The target is a TNase-like domain-containing protein from Alphaproteobacteria, and the starting design is an antibody Fv that sits against its helical face and the neighbouring loops and strands.

Target: MVLRIIYISLLLTTYVSADIKIRKQNDLYCYDGDTCYVTYKGKNDKVRLLELDTPEISNPKCEQEYALGIDARNFVNNLISEGVSIKFKTEYNRDFFGRILSYIIVDGENVSKKMVSNGLGVIYDRSNKKDWCE

Starting design: VH: EVQLQQSGAELVKPGASVKLSCKASGYTFTDYVMHWVKQRPGQGLEWIGLINPESGFTYYNEKFKTRATLTVDKSSSTAYMQLSSLTSEDSAVYYCARSDFKTPNEYFDVWGTGTTVTVSS VL: QIVLTQSPALMAASPGEKVTITCSVSSSVSTSSLHWYQQKSETSPKPWIYGTSNLASGVPIRFSGSGSGTSYSLTISSLEAEDAATYYCQQFYKLPSTFGGGTKLEIK

The two are predicted to dock like this:
């Protein structure tokens, strides 16, 4: 859903939805379950999925976290590869690491919610990170 | 030019240990994951495990977990595999190979030169 | 563990023939996680095809890869003498990573 609320300067936050047509495997891919590379109009960027924390692949705390991280990455990339409509829902805010903070919507479904419902992530609210080794 | 140069052939007795080396050049060593692969004659390829040189994190195939130890020396861009309690089944060529963890496919884009280990009773 | 079964284990073909090598996977994997390597006698394996269908650097365009789920293949549209080698498929979808048993391709 796109809400346009900004040009009356008193009131509203505007979500900007963008459809990205995936033409090649590498135009959008996630290198772990919650962080993705996107190539759009010849430019590369990093996207951090909102309301999602997944097991780490690059610096896991244990072997279980690594294996679960591989599973989470496979799941999100399968959703992307099988999806017909892929939309970003973002206000173009960036985190400390310069990543675009966004939801990704595949065929009308919020990826973060789908990852959580399948046990491959937890809702991330910036308070504490889950320990995937317990 | 990206290269993975492996140590020379080893002839060892059963029950001993061996430590194999894999020296990387031509790229930033800590940007890629290092894997180790076993190849016995006529037996194909068998994945041993991996090490992330940046963090030192390791993951082992359960088949090798009790006898294999993967380490790195960042200052020399060198990966090591120590294999203990050797038997004749450990006679093989051992490869190091790298992958880019930033891609979802994680294929092995560069392979080392291989080290032949012969366990002779 | 995911078992990869290659077929045939050994084959011979004449230059100019179309060759197809198959890799059957014991449970479904993603196309991005299925790879092929070429190994010639006394040398290290070389990356050949990654993510099912992407040719590695320097691989001739007569090679192609396809498949999905549990069935994958490597095809040579017109065999050349230099293609004599053993070809291995690999999955890195589930840990541990596993390889097929190889297909040795010889020239008649």
């Amino acid at each position: 859903m796109v809400l346009r609320i900004i040009y009356i300067s008193l009131l509203l936050t505007t979500y900007v939805s963008a459809d990205i047509k995936i033409r090649k495997q590498n135009d959008l891919y996630c290198y772990d379950g919650d962080t993705c590379y996107v190539t759009y109009k010849g430019k590369n960027d990093k996207v951090r999925l909102l309301e999602l924390d997944t097991p780490e692949i690059s610096n896991p705390k244990c072997e279980q976290e690594y294996a679960l991280g591989i599973d989470a990455r496979n799941f999100v990339n399968n959703l992307i590869s099988e999806g017909v409509s892929i939309k970003f829902k973002t206000e173009y805010n960036r985190d400390f690491f310069g990543r675009i903070l966004s939801y990704i919507i595949v065929d009308g479904e919020n990826v973060s919610k789908k990852m959580v419902s399948n046990g491959l992530g937890v809702i991330y609210d910036r308070s504490n990170k889950k320990d995937w080794c317990e | 030019e990206v290269q993975l140069q492996q140590s020379g052939a080893e002839l060892v007795k059963p029950g001993a240990s061996v430590k194999l080396s894999c020296k990387a050049s031509g790229y930033t060593f800590t940007d890629y994951v290092m894997h180790w692969v076993k190849q016995r004659p006529g037996q194909g390829l068998e994945w041993i495990g991996l090490i992330n040189p940046e963090s030192g994190f390791t993951y082992y195939n359960e088949k090798f977990k009790t006898r294999a130890t993967l380490t790195v020396d960042k200052s020399s861009s060198t990966a090591y595999m120590q294999l203990s309690s050797l038997t004749s089944e450990d006679s093989a060529v051992y490869y190091c190979a790298r992958s880019d963890f930033k891609t979802p496919n994680e294929y092995f884009d560069v392979w080392g030169t291989g080290t032949t280990v012969t366990v002779s009773s | 563990q995911i078992v990869l079964t290659q077929s045939p284990a050994l084959m011979a073909a004449s230059p100019g023939e179309k060759v197809t090598i198959t890799c059957s996977v014991s449970s479904s994997v993603s196309t991005s996680s299925l790879h092929w390597y070429q190994q010639k006698s006394e040398t290290s394996p070389k990356p050949w095809i990654y993510g099912t269908s992407n040719l590695a650097s320097g691989v001739p365009i007569r090679f192609s890869g396809s498949g999905s789920g549990t069935s994958y293949s490597l095809t040579i549209s017109s065999l050349e003498a230099e293609d004599a080698a053993t070809y291995y498929c690999q999955q890195f979808y589930k840990l541990p990573s596993t390889f097929g048993g190889g297909t040795k391709l010889e020239i008649k």

Numbering is sequential along each chain, and residues without a chain label belong to the target. Heavy-chain CDR-H2 and light-chain CDR-L3 gather around Tyr66, while heavy-chain CDR-H3 reaches Tyr29, Ser58 and Arg73. All structures and outcomes here are predicted, not measured. Each variant is built on, and compared with, the incumbent, the best design so far.

Is the target predicted to be held more firmly with methionine in place of heavy-chain Phe57, which rests on Pro60, Cys62, Glu63 and Tyr66, and tyrosine in place of heavy-chain Pro104, which rests on Tyr29? No, far less firmly. No reliable pose emerges. Losing a flat ring or crowding CDR-H3 could be responsible.

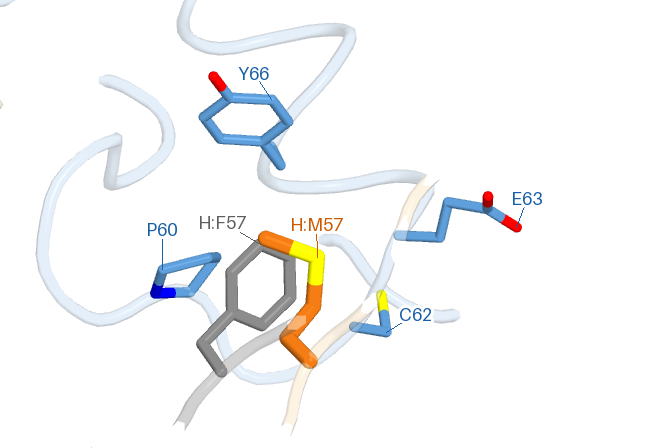
Methionine in place of heavy-chain Phe57 near Pro60, Cys62, Glu63 and Tyr66, with the old side chain gray, the new orange and the target blue. Here and below, any dashes link polar atoms that lie close in one sampled model; the description keeps to bonds found in a majority of the models.

Is predicted binding worse with arginine in place of light-chain Ser32 and threonine in place of light-chain Ser33, CDR-L1 residues that graze Gln25 and Asn74 respectively? No, it is better, and both changes are kept. The arginine lies against Gln25 and hydrogen-bonds to its backbone, while the threonine still only brushes Asn74. The arginine's reach probably helps.

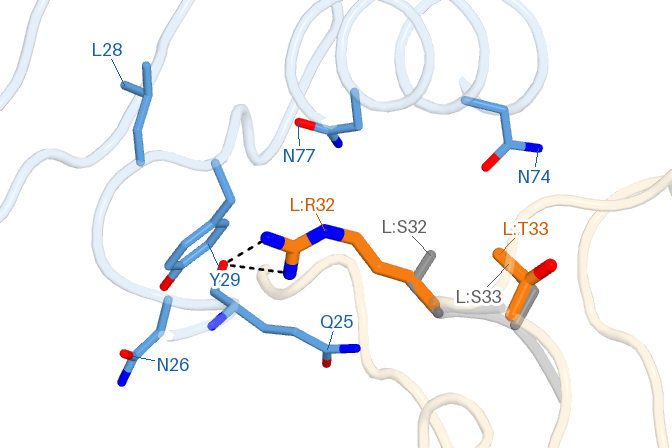
Arginine and threonine in place of light-chain Ser32 and Ser33, near Gln25 and Asn74.

Suppose tyrosine stands in place of heavy-chain Leu50, which touches Tyr66, and glycine in place of light-chain Arg32, which holds Gln25. Would we expect a poorer binder? Yes, far poorer, with no dependable pose. Glycine cannot reach as arginine does, and tyrosine may crowd Tyr66.

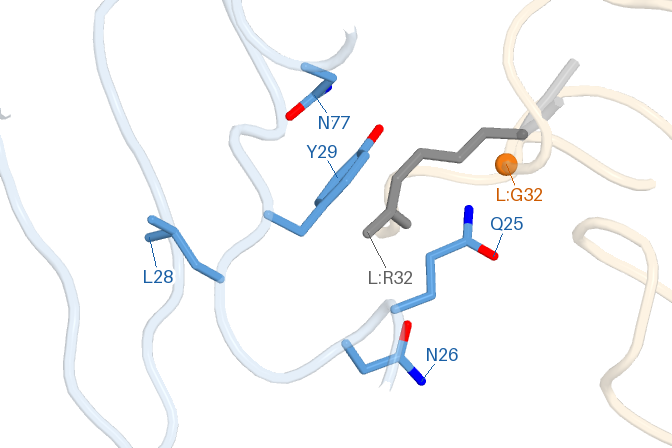
Glycine in place of light-chain Arg32, near Gln25, Asn26 and Tyr29.

Does the modelled grip tighten with asparagine in place of heavy-chain Phe101, which leans on Ser58, and proline in place of light-chain Ser30, which skims Asn74 and Asn78? No, it loosens. The proline settles against Asn78, but the asparagine only grazes Ile57, Ser58 and Arg73, suggesting that the larger ring fills this space better.

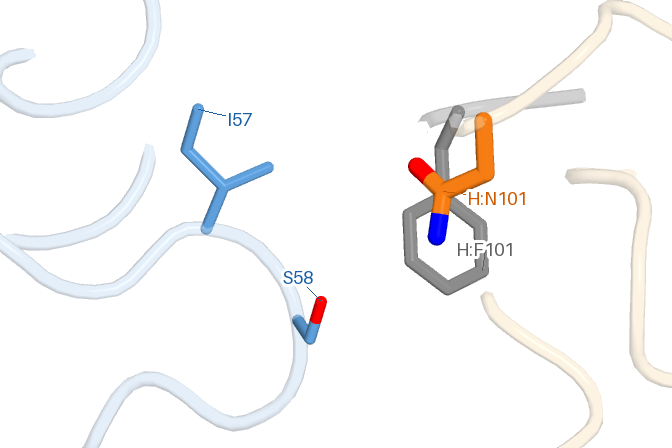
Asparagine in place of heavy-chain Phe101, near Ile57 and Ser58.

Does predicted binding suffer with leucine in place of heavy-chain Asn52, which hydrogen-bonds to the Ser58 backbone, and glycine in place of heavy-chain Pro104, beside Tyr29? No, it improves, making this the incumbent. The leucine meets Pro60, the glycine backbone bonds to Arg73, and light-chain Arg32 gains contact with Asn77. Glycine's flexibility may let CDR-H3 fit more closely.

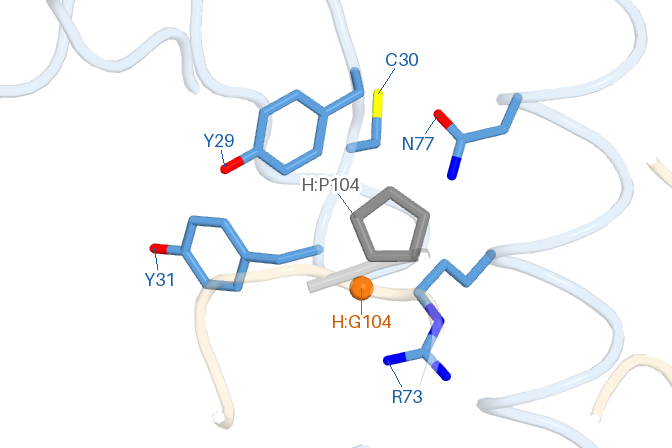
Glycine in place of heavy-chain Pro104, near Tyr29 and Arg73.

Suppose asparagine returns in place of heavy-chain Leu52, which touches Pro60, and also appears in place of heavy-chain Asp100, which has no steady target contact. Is a poorer binder predicted? No, a better one, and both changes carry forward. The Ser58 bond returns, and light-chain Ser30 now bonds to Asn78. An exposed backbone plausibly prefers a polar partner. Heavy-chain Asn100 makes no lasting contact either, so any contribution from it would be indirect.

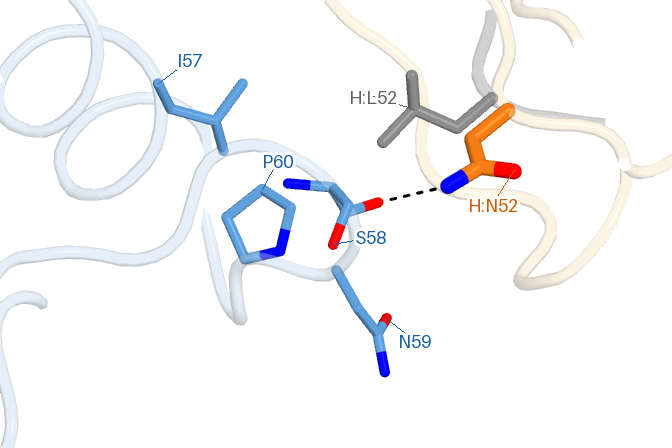
Asparagine in place of heavy-chain Leu52, near Ser58 and Pro60.

Would you expect firmer binding with arginine in place of heavy-chain Lys102 and valine in place of heavy-chain Gly104, whose backbones bond to Tyr29 and Arg73 respectively? The prediction is weaker binding. The valine presses on Tyr29 and Arg73, but both bonds vanish, and the light chain loses contacts with Tyr29 and Gln25. Added bulk may displace the loop.

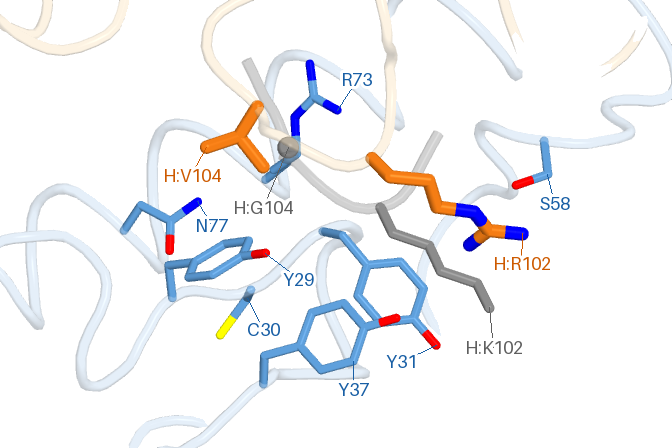
Arginine and valine in place of heavy-chain Lys102 and Gly104, near Tyr29, Tyr31 and Arg73.

Is the computed binding worse with leucine in place of heavy-chain Tyr59, which covers Glu63 and Tyr66, and glycine in place of light-chain Leu95, which covers Tyr66 and Ala67? Yes, far worse. The new leucine keeps both partners, but the glycine touches nothing steadily. Heavy-chain Leu50 leaves Tyr66, and backbone bonds to Glu63 and Tyr29 disappear. The hydrophobic cluster seems to loosen as a whole.

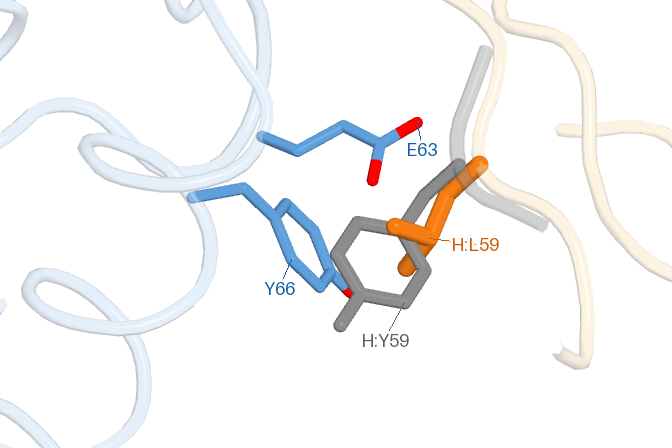
Leucine in place of heavy-chain Tyr59, near Glu63 and Tyr66.

Imagine tyrosine in place of heavy-chain Phe57, between Pro60 and Tyr66, and tryptophan in place of heavy-chain Glu106, which forms a salt bridge with Arg73. Is the design expected to be poorer? Yes, much poorer, and its placement becomes uncertain. Tryptophan cannot supply the charge pair, though the added hydroxyl may also fit badly.

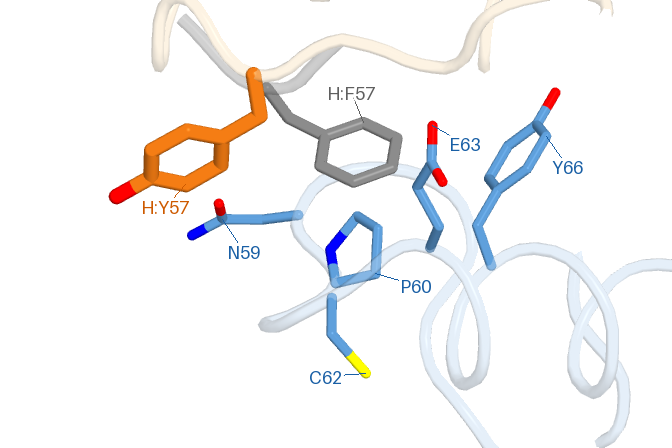
Tyrosine in place of heavy-chain Phe57, laid onto the incumbent's pose near Pro60 and Tyr66.

Is a firmer hold predicted with lysine in place of heavy-chain Thr103, which brushes Tyr29, and tryptophan in place of light-chain Tyr93, which bonds to Asn74 and Asn78? No, a weaker one. The lysine merely skims Tyr31 and Tyr37. The tryptophan spreads over Arg73, Asn74 and Asn77, but the bonds to Asn78 and the salt bridge from light-chain Lys94 to Asp71 are lost. Extra surface apparently does not repay those polar pairings.

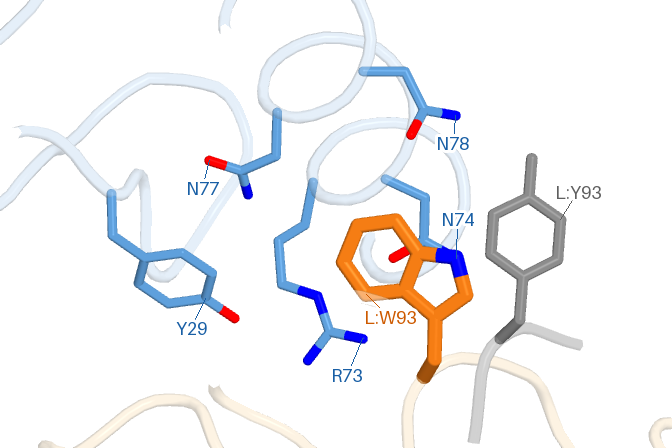
Tryptophan in place of light-chain Tyr93, near Arg73, Asn74, Asn77 and Asn78.

Does predicted binding decline with leucine in place of heavy-chain Tyr59 and tyrosine in place of light-chain Leu95, both of which flank Tyr66? Yes, steeply. The new tyrosine only grazes Glu63, and heavy-chain Tyr60 again loses its backbone bond to Glu63. Swapping ring and branched chain evidently spoils the fit, although the leucine change shared with the earlier variant could explain both results.

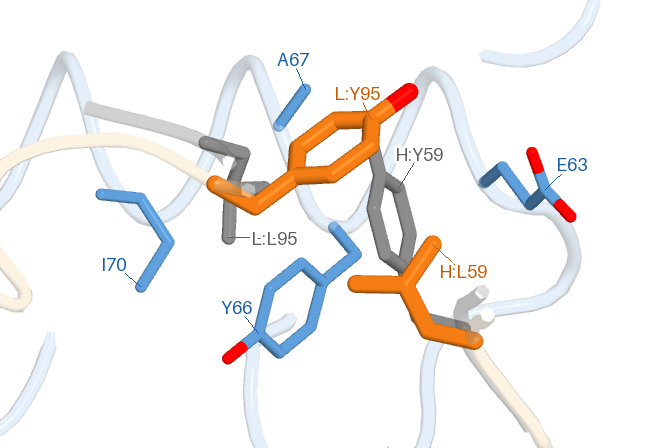
Leucine and tyrosine in place of heavy-chain Tyr59 and light-chain Leu95, near Glu63, Tyr66 and Ala67.

Suppose valine sits in place of heavy-chain Tyr59, over Glu63 and Tyr66, and aspartate in place of heavy-chain Gly104, which bonds to Arg73. Would the modelled binder be poorer? Yes, far poorer. The aspartate lies on Tyr29 without pairing with Arg73, which bonds to the heavy-chain Thr103 backbone instead. The valine keeps its neighbours, yet the backbone bond to Glu63 goes, perhaps because a short side chain seats that helix less well.

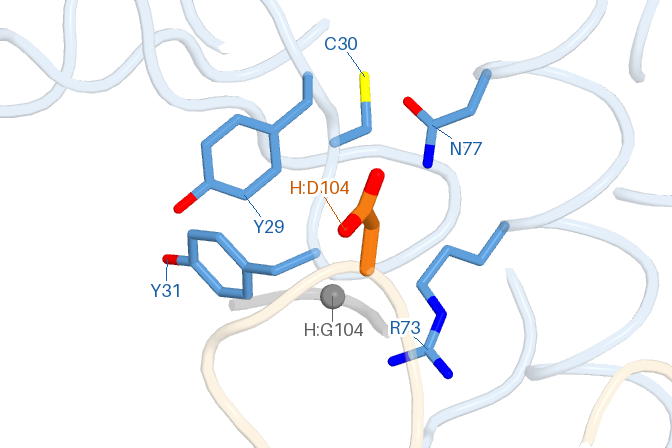
Aspartate in place of heavy-chain Gly104, near Tyr29 and Arg73.

Should we expect tighter binding with arginine in place of heavy-chain Tyr59, beside Glu63 and Tyr66, and glutamate in place of light-chain Arg32, which now engages Gln25, Asn26 and Tyr29? No, predicted binding is far weaker, with no trustworthy pose. Glutamate cannot donate arginine's hydrogen bonds, and arginine may be a poor substitute for the ring.

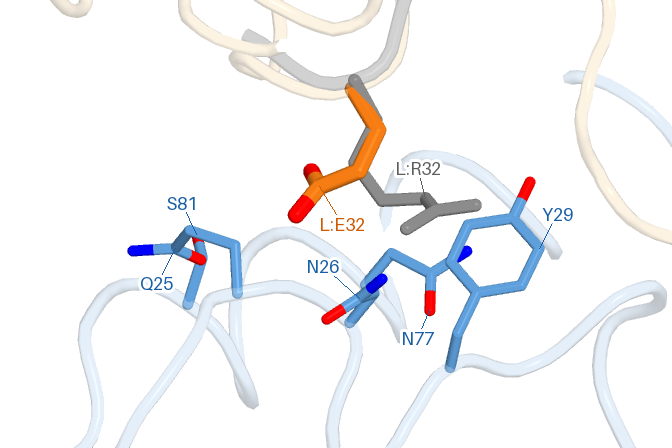
Glutamate in place of light-chain Arg32, near Gln25, Asn26 and Tyr29.

Is predicted binding worse with proline in place of heavy-chain Gly104, the partner of Arg73, and serine in place of light-chain Arg32, the partner of Gln25, Asn26 and Tyr29? Yes, it is worse. The proline rests on Tyr29 again and Arg73 finds the heavy-chain Phe101 backbone, but the serine makes no stable contact. This suggests that at least one of the two earlier changes matters.

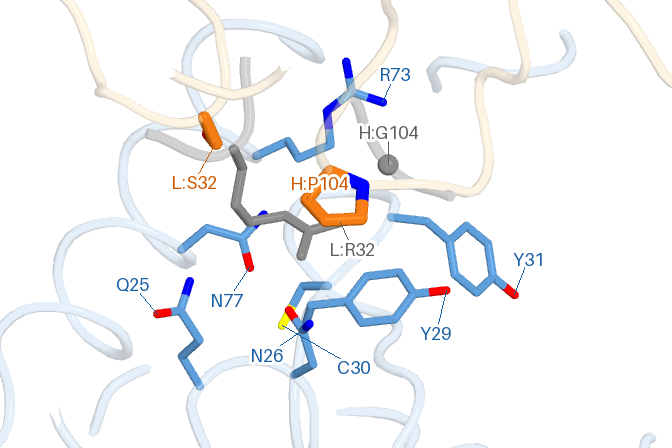
Proline and serine in place of heavy-chain Gly104 and light-chain Arg32, near Gln25, Tyr29 and Arg73.

What if serine stands in place of heavy-chain Glu106, paired with Arg73, and isoleucine in place of light-chain Asn54, which bonds to Gln25 from CDR-L2? The predicted binder is far poorer. The serine loses touch with the target, the isoleucine only brushes Gln25, and heavy-chain Lys102 releases Tyr29. Losing polar anchors on both chains is the likely cause.

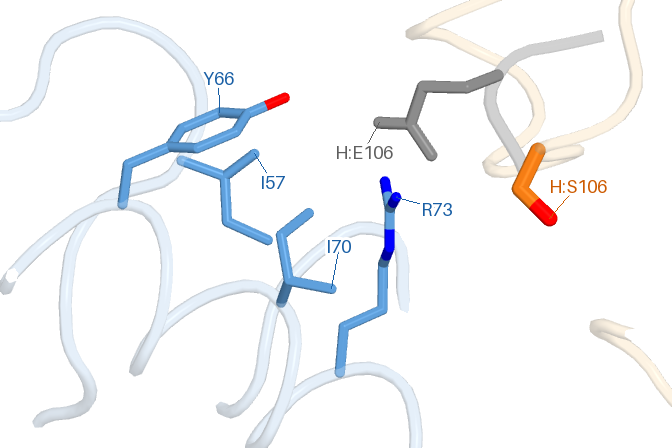
Serine in place of heavy-chain Glu106, near Ile70 and Arg73.

Is the target modelled as more firmly bound with arginine in place of heavy-chain Phe57 and asparagine in place of heavy-chain Tyr59, the rings that share Glu63 and Tyr66? No, much less firmly, and no convincing pose appears. Polar side chains probably cannot replace this broad aromatic surface.

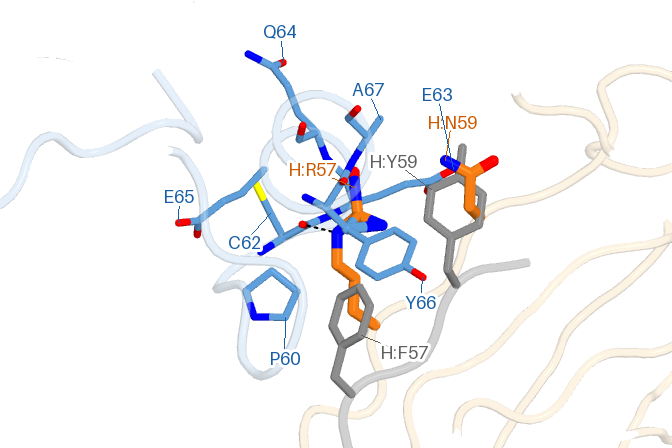
Arginine and asparagine in place of heavy-chain Phe57 and Tyr59, near Pro60, Glu63 and Tyr66.

Do we expect a worse binder with glutamine in place of heavy-chain Tyr59, against Glu63 and Tyr66, and tryptophan in place of heavy-chain Asn105, which grazes Arg73? Yes, far worse. The glutamine retains both neighbours and the tryptophan reaches Gln25 and Asn26, but light-chain Arg32 loses Asn26 and heavy-chain Lys102 loses Tyr29. The tryptophan may intrude on existing contacts, and the missing tyrosine ring may also count.

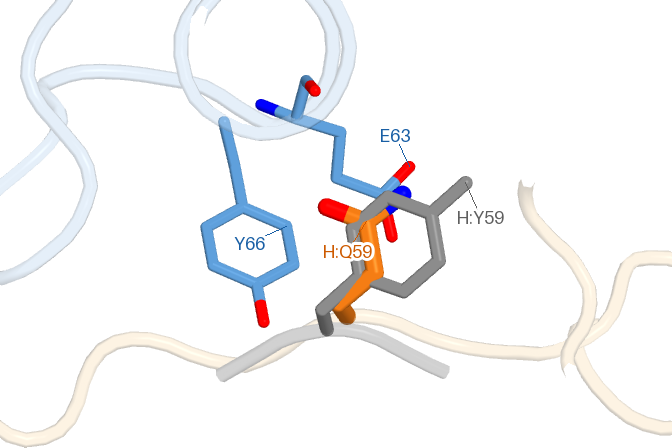
Glutamine in place of heavy-chain Tyr59, near Glu63 and Tyr66.

The best design overall carries light-chain Arg32 and Thr33 with heavy-chain Asn100 and Gly104. It has a confidently modelled interface and is predicted to bind far better than the start.

Final design: VH: EVQLQQSGAELVKPGASVKLSCKASGYTFTDYVMHWVKQRPGQGLEWIGLINPESGFTYYNEKFKTRATLTVDKSSSTAYMQLSSLTSEDSAVYYCARSNFKTGNEYFDVWGTGTTVTVSS VL: QIVLTQSPALMAASPGEKVTITCSVSSSVSTRTLHWYQQKSETSPKPWIYGTSNLASGVPIRFSGSGSGTSYSLTISSLEAEDAATYYCQQFYKLPSTFGGGTKLEIK

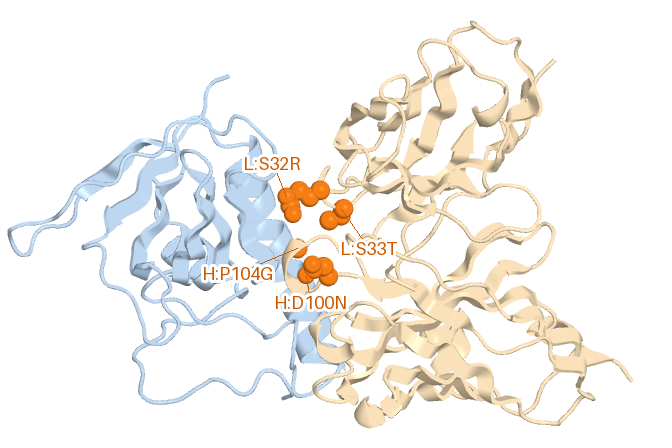
The final complex, target pale blue and binder pale orange, with side chains that differ from the start as orange spheres.

The predictions favor a hydrophobic cluster around Tyr66, with rings at heavy-chain Phe57 and Tyr59 supported by heavy-chain Leu50 and light-chain Leu95. They favor charge pairs from heavy-chain Glu106 to Arg73, heavy-chain Lys65 to Glu63 and light-chain Lys94 to Asp71. Around these, the target appears to want hydrogen-bonding partners: long light-chain Arg32 and shorter light-chain Asn54 at the Gln25 loop, heavy-chain Asn52 at Ser58, and light-chain Ser30 and Tyr93 at Asn78. CDR-H3 fares best with the ring of heavy-chain Phe101 and the flexibility of heavy-chain Gly104.

The predictions argue against replacing the CDR-H2 rings, adding bulk to the CDR-H3 tip, or trading polar bonds for mere surface contact. Because every variant pairs two changes, these preferences remain inferences, best supported where a pattern recurs, as at heavy-chain Tyr59.